Fitting a minibinder to a HEPN domain-containing protein

The site on this HEPN domain-containing protein mixes exposed aliphatic and aromatic side chains with acids, bases and amides. A binder had to cover the greasy parts without stripping water from polar groups and leaving them unpartnered.

Target sequence: MRHSRAEAERWLGQAENDLASAGVLAREGFAAQACFTCQQAAEKALKALHYWGGARFVLGHSLVELLGPLLPQYPQLARLQEAAQRLDQYYIPTRYPNGLPGGAPFQVYTKTQAAEAVASAQDFVALVRAAVGPR

Starting 68-residue binder: VVKARDVFRKILKSGSARDFFDQQNRLVDELLDVIINPDASAAEKRAARRELRIAKRLYEKYGRRFLR

Computed backbone of the complex, before any changes:
């Protein structure tokens, strides 16, 4: 509990920082980077919640896989399952063209996708912050 | 504040696609660190936002060289 609470806050603080960055990226038209950063923010938020619950180490990058084990204790996460599926599509680095069937990242990802990703990442971070409490 | 034109000038000399995306991503991250830093002055944040917009234009202009 003692070190796990500090570890949870470390991960959640990083998630909040990523969310702030994603907001700037989306507003300035870096849609691909914004979407990736939103996935990272949500991932770190869910990892923070795992550590808050006493996990000794947390592995993986899938929001769906991280979210599932948390549902028994945090049923309010159920409303984020579709957002987790959408954001997981952005985990592969969208900042490079080699992950695309064609085109550069700035030609493929849209401002609408980025805005939706930011809203979803905010939901994850806010939900976890509410569960963990203020810093 | 790092200058986007200076970064892209160096990247384009190398001609490497990997260097282009790596250094462009690093530039954006460095500018974001200033923009989201609550301790940065308004002038510093404005300069970083200005450089970020320059970086976006240069990225879109030159990123096409690495497309099929």
């Amino acid at each position: 509990m003692r070190h796990s609470r500090a570890e949870a806050e470390r991960w959640l603080g990083q998630a909040e920082n990523d969310l702030a960055s994603a907001g700037v990226l989306a507003r300035e038209g870096f849609a691909a980077q914004a979407c990736f950063t939103c996935q990272q923010a949500a991932e770190k938020a869910l990892k923070a919640l795992h550590y808050w619950g006493g996990a000794r180490f947390v592995l993986g990058h899938s929001l769906v896989e991280l979210l599932g084990p948390l549902l028994p204790q945090y049923p309010q996460l159920a409303r984020l399952q579709e957002a987790a599926q959408r954001l997981d599509q952005y985990y592969i680095p969208t900042r490079y063209p080699n992950g695309l069937p064609g085109g550069a990242p700035f030609q493929v990802y849209t401002k609408t996708q980025a805005a939706e990703a930011v809203a979803s990442a905010q939901d994850f971070v806010a939900l976890v912050r509410a569960a963990v409490g203020p810093r | 504040v790092v200058k986007a034109r200076d970064v892209f000038r160096k990247i384009l000399k190398s001609g490497s696609a990997r260097d282009f995306f790596d250094q462009q991503n690093r530039l954006v991250d460095e500018l974001l660190d200033v923009i989201i830093n609550p301790d940065a002055s308004a002038a510093e944040k404005r300069a970083a936002r200005r450089e970020l917009r320059i970086a976006k234009r240069l990225y879109e202009k030159y990123g096409r060289r690495f497309l099929r």

All structures were computed, and every effect on binding was judged from the modelled interface, not measured. Each mutant was made from, and compared with, the best design up to then, called the reference. The first reference, the starting binder, could not be placed reliably on the target.

1. The binder bearing N25D/I36V was predicted to stick about as well as the reference. Both edits lay in its second helix, one adding a charge and the other removing a methyl group. Neither design had a dependable placement, so contacts offered no explanation, and the reference stayed.

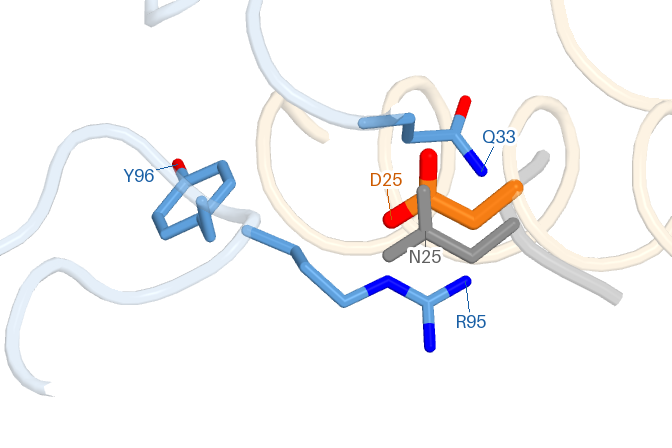
N25D near target Gln33, Arg95 and Tyr96, with the old side chain gray, the new one orange and target residues blue. The close-ups each come from a single predicted structure, whose polar contacts are dashed; the discussion ignores those that don't recur across predictions.

2. The L32A/R68Q mutant's computed affinity was higher, and it became the reference. A defined complex emerged, with binder Ala32, in helix 2, against target Leu25, while the terminal Gln68 made no consistent contact. The smaller residue at 32 plausibly let the helices approach, although the two edits were not separated.

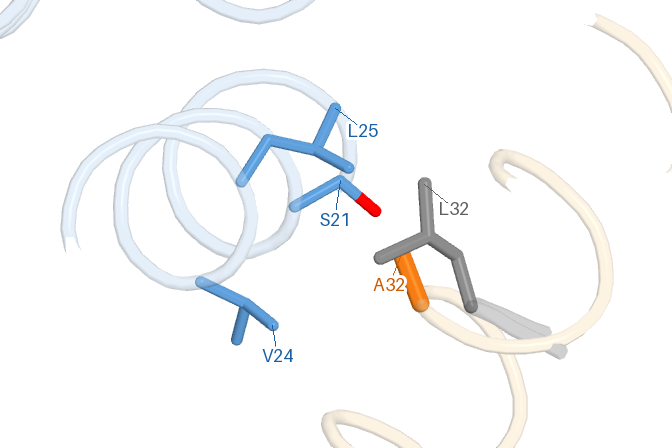
L32A with target Ser21, Val24 and Leu25.

3. When N25D was introduced alone, the predicted verdict was impairment, and the edit was dropped. Binder Asn25 had hydrogen-bonded to target Gln33 and rested against Arg95; with aspartate, the placement became uncertain. Even near an arginine, the site seemed to prefer a neutral amide, which can donate hydrogen bonds as a carboxylate cannot.

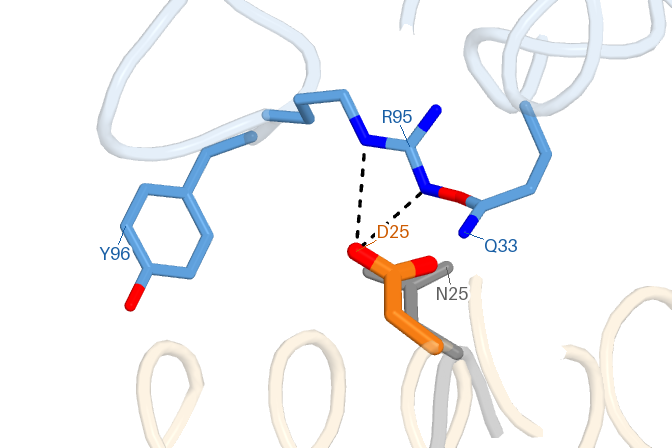
N25D with target Gln33, Arg95 and Tyr96.

4. The predicted effect of I36V/R64P was stronger binding, and both edits were carried forward. Binder Ile36 had touched target Asn17, Ala20 and Ser21, whereas valine kept only Ala20. In helix 3, Arg64 had grazed target Phe106 and Gln107; proline settled against Phe106, a reasonable pairing of nonpolar rings. Binder Asp29 also replaced Gln24 and Asn25 in hydrogen-bonding to target Gln33. Neither edit could be credited alone.

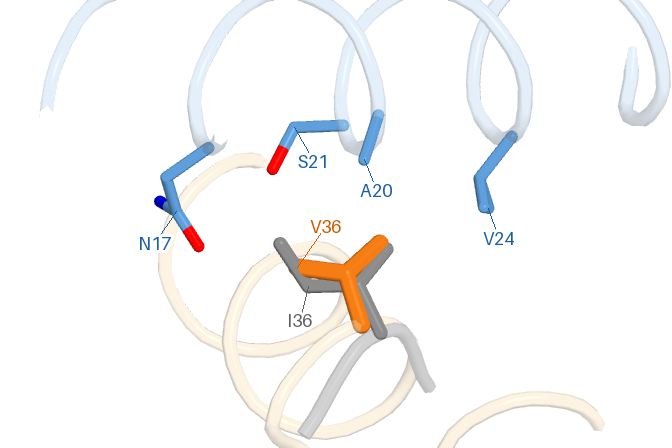
I36V with target Asn17, Ala20, Ser21 and Val24.

5. Applied to the reference, V28Y/R53D strongly disfavored modelled binding and was discarded. Binder Val28 had leaned on target Phe30, and Arg53, in helix 3, had formed a salt bridge with target Glu28. The mutant had no reliable placement, perhaps because tyrosine crowded the interface, aspartate repelled the glutamate, or both.

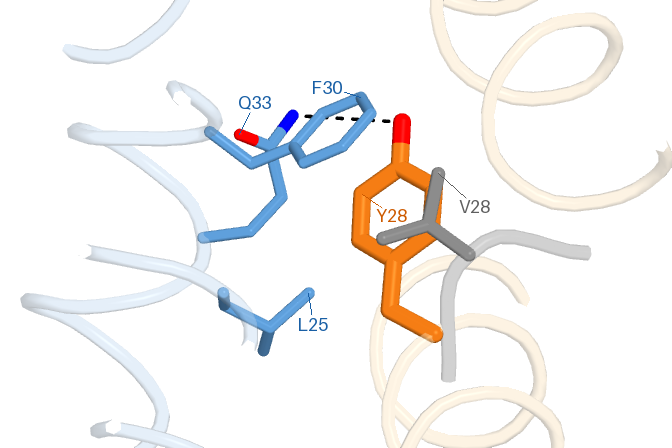
V28Y with target Leu25, Phe30 and Gln33.

6. The binder bearing D29P/L52D was expected to stick far worse, so the reference stood. Binder Asp29 had engaged target Gln33 and Arg95 through its carboxylate, and Leu52 had covered target Glu28 and Phe30. Proline can disrupt a helix, and aspartate brought like charge toward Glu28; either might explain why a defined complex was lost.

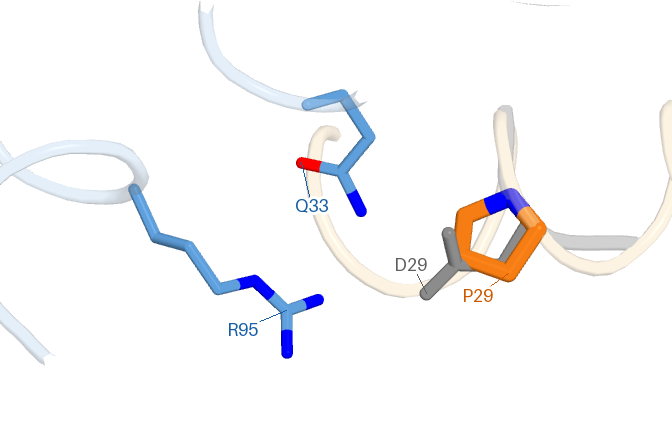
D29P laid onto the reference pose, with target Gln33 and Arg95.

7. The predicted affinity of V36E/E60A was much lower, and the pair was rejected. Binder Val36 had met target Ala20, and Glu60, in helix 3, had lain along target Phe106. No dependable arrangement remained. One edit put charge at a nonpolar contact and the other shortened a side chain that covered a ring, so both were suspects.

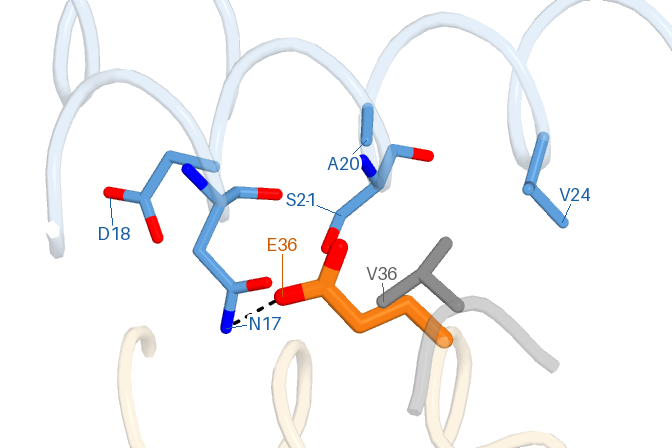
V36E with target Asn17, Asp18, Ala20, Ser21 and Val24.

8. With F21V/K56S, the computed verdict was severe impairment, and neither edit was kept. Binder Phe21, in helix 2, had nestled against target Tyr96 and Pro97, while Lys56, in helix 3, stretched across target Gly29 and Phe30. The shorter replacements probably could not reach these surfaces, and the placement became unreliable.

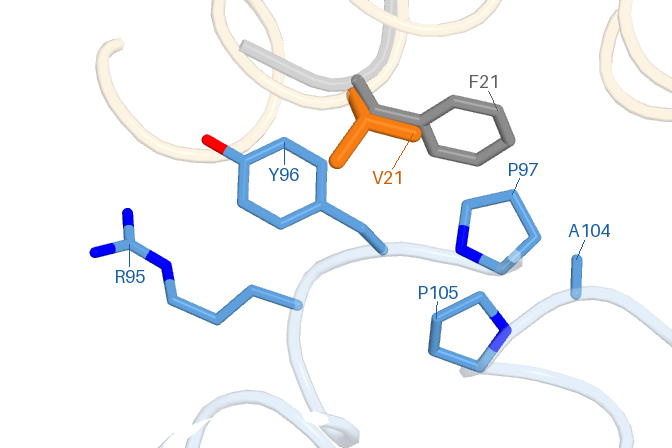
F21V laid onto the reference pose, with target Arg95, Tyr96, Pro97, Ala104 and Pro105.

9. The expected effect of V36Y/L67V was much weaker binding, leaving the reference unchanged. Binder Val36 had faced target Ala20, and Leu67, at the end of helix 3, had touched target Pro97, Gly103 and Ala104. The mutant found no convincing fit. Tyrosine may have been too bulky at 36, though valine's branching near the backbone could also have hurt at 67.

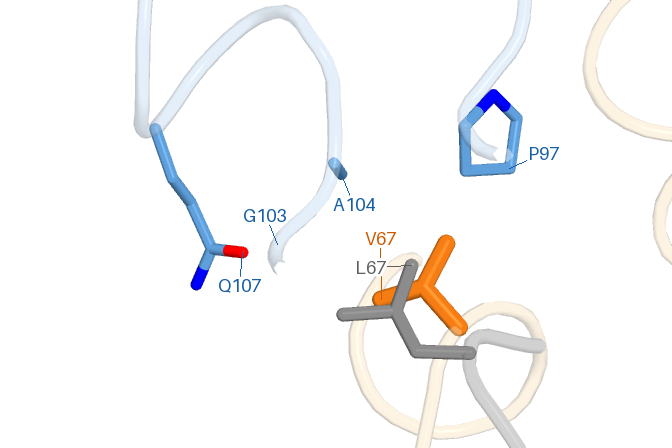
L67V laid onto the reference pose, with target Pro97, Gly103, Ala104 and Gln107.

10. Applied to the reference, V28A/A55I disfavored predicted binding and was set aside. Binder residue 28 still touched target Phe30, and Ile55, in helix 3, made fuller contact with that ring than alanine had. Binder Phe21 gained target Phe106 but lost Pro97, and binder Asp22 lost its hydrogen bond and packing with target Tyr96. Those losses may have outweighed the new contacts.

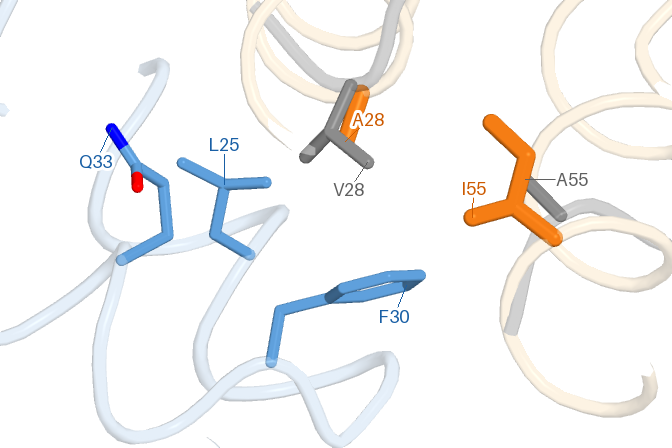
V28A/A55I with target Leu25, Phe30 and Gln33.

11. The binder bearing V28Y/Y59I was predicted to stick far worse and was not retained. Binder Val28 had contacted target Phe30, and Tyr59, in helix 3, target Phe106. As in the other mutant containing Tyr28, the placement became uncertain. That hinted at a size limit at 28, but losing the aromatic ring at 59 could also have mattered.

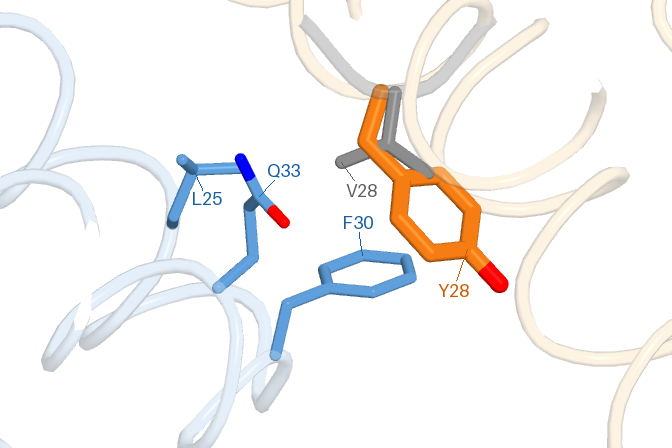
V28Y with target Leu25, Phe30 and Gln33.

12. The modelled affinity of Q24Y/L52N was far lower, so the reference stayed. Binder Gln24 had only brushed target Phe30, and tyrosine found no lasting partner. Asn52 kept leucine's contact with Phe30 and hydrogen-bonded to the target Gly29 backbone, but let go of Glu28. The binder shifted, with its Ala32 and Ile35 leaving target Leu25 and Val24 for Phe30 and Glu28. The new hydrogen bond apparently could not make up for the displaced helix.

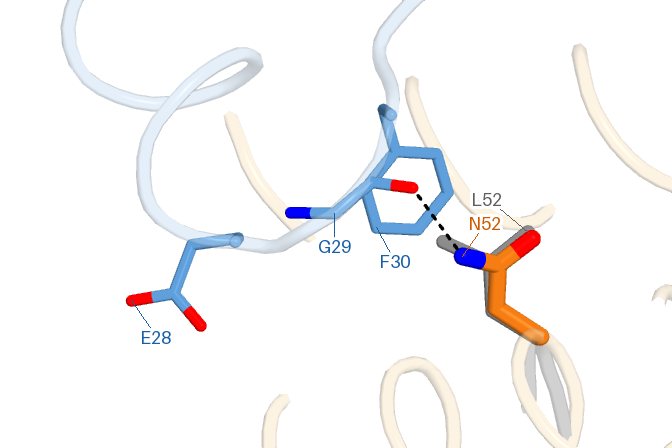
L52N with target Glu28, Gly29 and Phe30, the old binder laid onto the new pose.

13. When A32N was introduced, the predicted verdict was heavy impairment, and alanine stayed. Its methyl group had sat against target Leu25, whereas asparagine left no well-defined complex. This single edit, together with the earlier result for replacing leucine, suggested room only for something small.

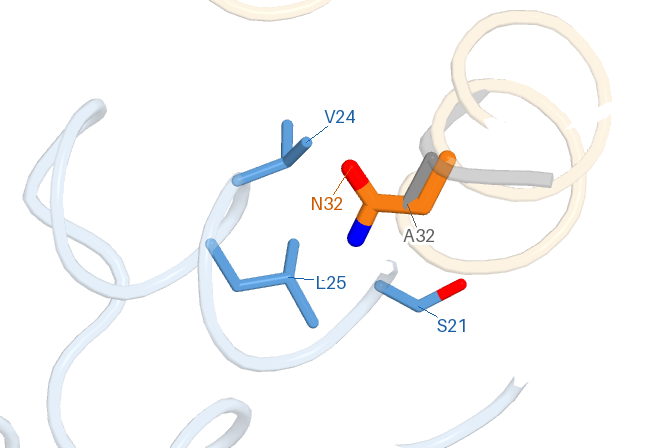
A32N laid onto the reference pose, with target Ser21, Val24 and Leu25.

14. The computed effect of D33R was stronger binding, and this mutant became the reference. Binder Asp33, in helix 2, had hydrogen-bonded to target Ser21; the longer, positive arginine reached target Asp18 and formed a salt bridge. That pairing presumably paid for the accompanying loss of binder Asp29's bonds to target Gln33 and Arg95.

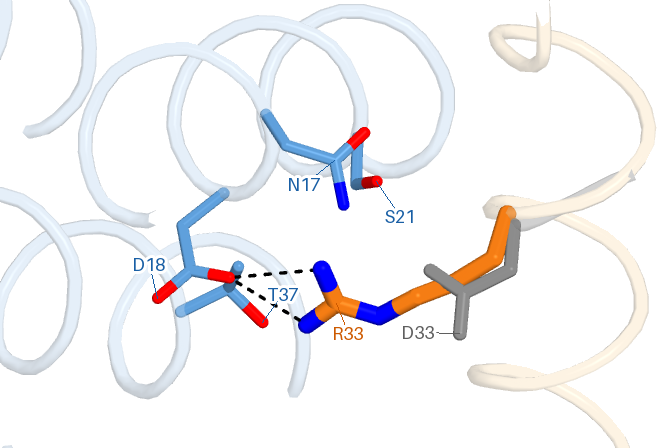
D33R with target Asn17, Asp18, Ser21 and Thr37.

15. Applied to the reference, Q24V/L67A favored computed binding, and both edits were adopted. Binder Val24 lost glutamine's faint touch on target Phe30, while Ala67 kept target Gly103 and Ala104 but released Pro97. Binder Phe21, Val28 and Ala32 gained contacts with target Pro105, Leu25 and Val24, respectively. Trimming these side chains may have allowed closer seating, though their separate contributions were unknown.

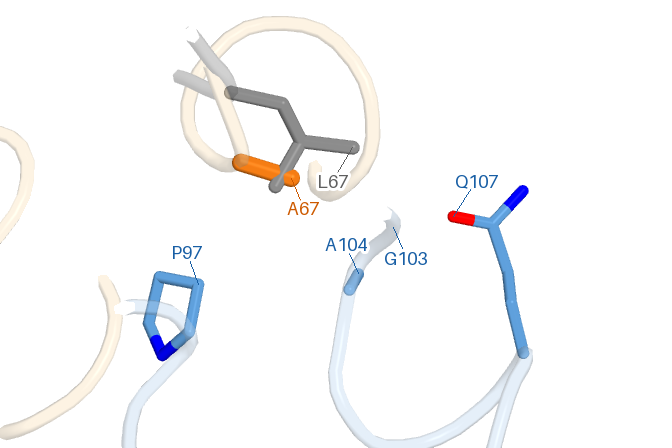
L67A with target Pro97, Gly103, Ala104 and Gln107.

16. The binder bearing N25L/A42E was expected to stick less well and was dropped. Binder position 42, in helix 3, stayed clear of the target. Asn25 had touched target Gln33 and hydrogen-bonded to the Arg95 backbone; leucine touched target Gln33 and Phe36 but could not make that bond. The binder moved, gaining contacts with Gln33 while its Phe21 left target Tyr96, Pro97 and Ala104.

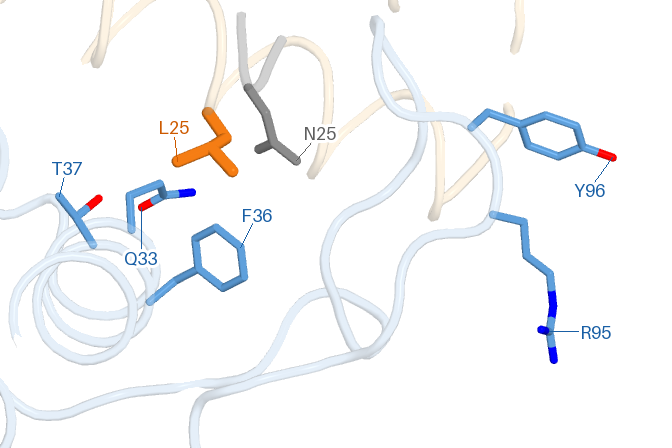
N25L with target Gln33, Phe36, Thr37, Arg95 and Tyr96.

17. The predicted affinity of D6E/N25L was lower, and the reference was retained. Binder position 6, in helix 1, made no regular contact before or after. Leu25 again exchanged the backbone hydrogen bond for contact with target Phe36, and the shifted binder lost the same Phe21 contacts. The repetition pointed to N25L as the cause and to asparagine as a positioning anchor.

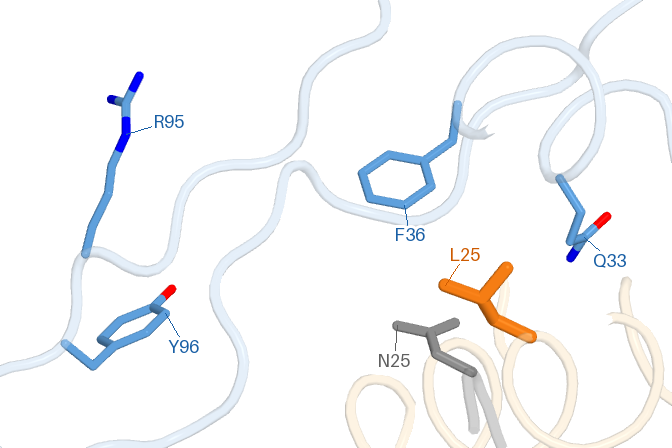
N25L with target Gln33, Phe36, Arg95 and Tyr96.

The best design was mutant 15, carrying Q24V/L32A/D33R/I36V/R64P/L67A/R68Q. It had a confidently modelled interface and far better predicted binding than the start.

Final binder: VVKARDVFRKILKSGSARDFFDQVNRLVDELARVIVNPDASAAEKRAARRELRIAKRLYEKYGPRFAQ

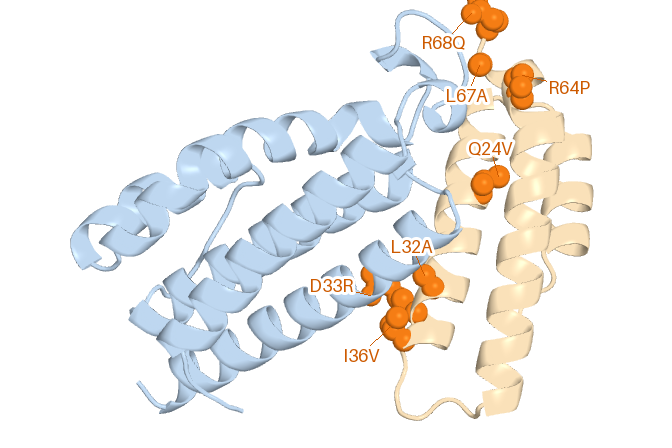
The final complex, with the target pale blue, the binder pale orange and side chains that differ from the start as orange spheres.

The predictions favored a closely seated second helix. The clearest evidence, from single edits, supported small, nonpolar Ala32 against target Ser21, Val24 and Leu25, the neutral amide of Asn25 by the target Arg95 backbone, and positive Arg33 opposite target Asp18, even with target Lys44 nearby. Paired edits suggested aromatic Phe21 against target Tyr96, Pro97, Ala104 and Pro105, and compact valines at 28 and 36, against target Phe30 and Ala20.

In helix 3, also judged from paired edits, the favored binder covered target Phe30 with Leu52, Lys56 and Tyr59, and target Phe106 with Tyr59, Glu60 and Pro64. Its Arg53 paired with target Glu28, and its small Ala67 met the target loop at Gly103 and Ala104. The predictions argued against bulk at binder positions 28, 32 and 36, acids facing target Glu28, aspartate or leucine at 25, and new contacts gained by pulling Phe21 from its seat.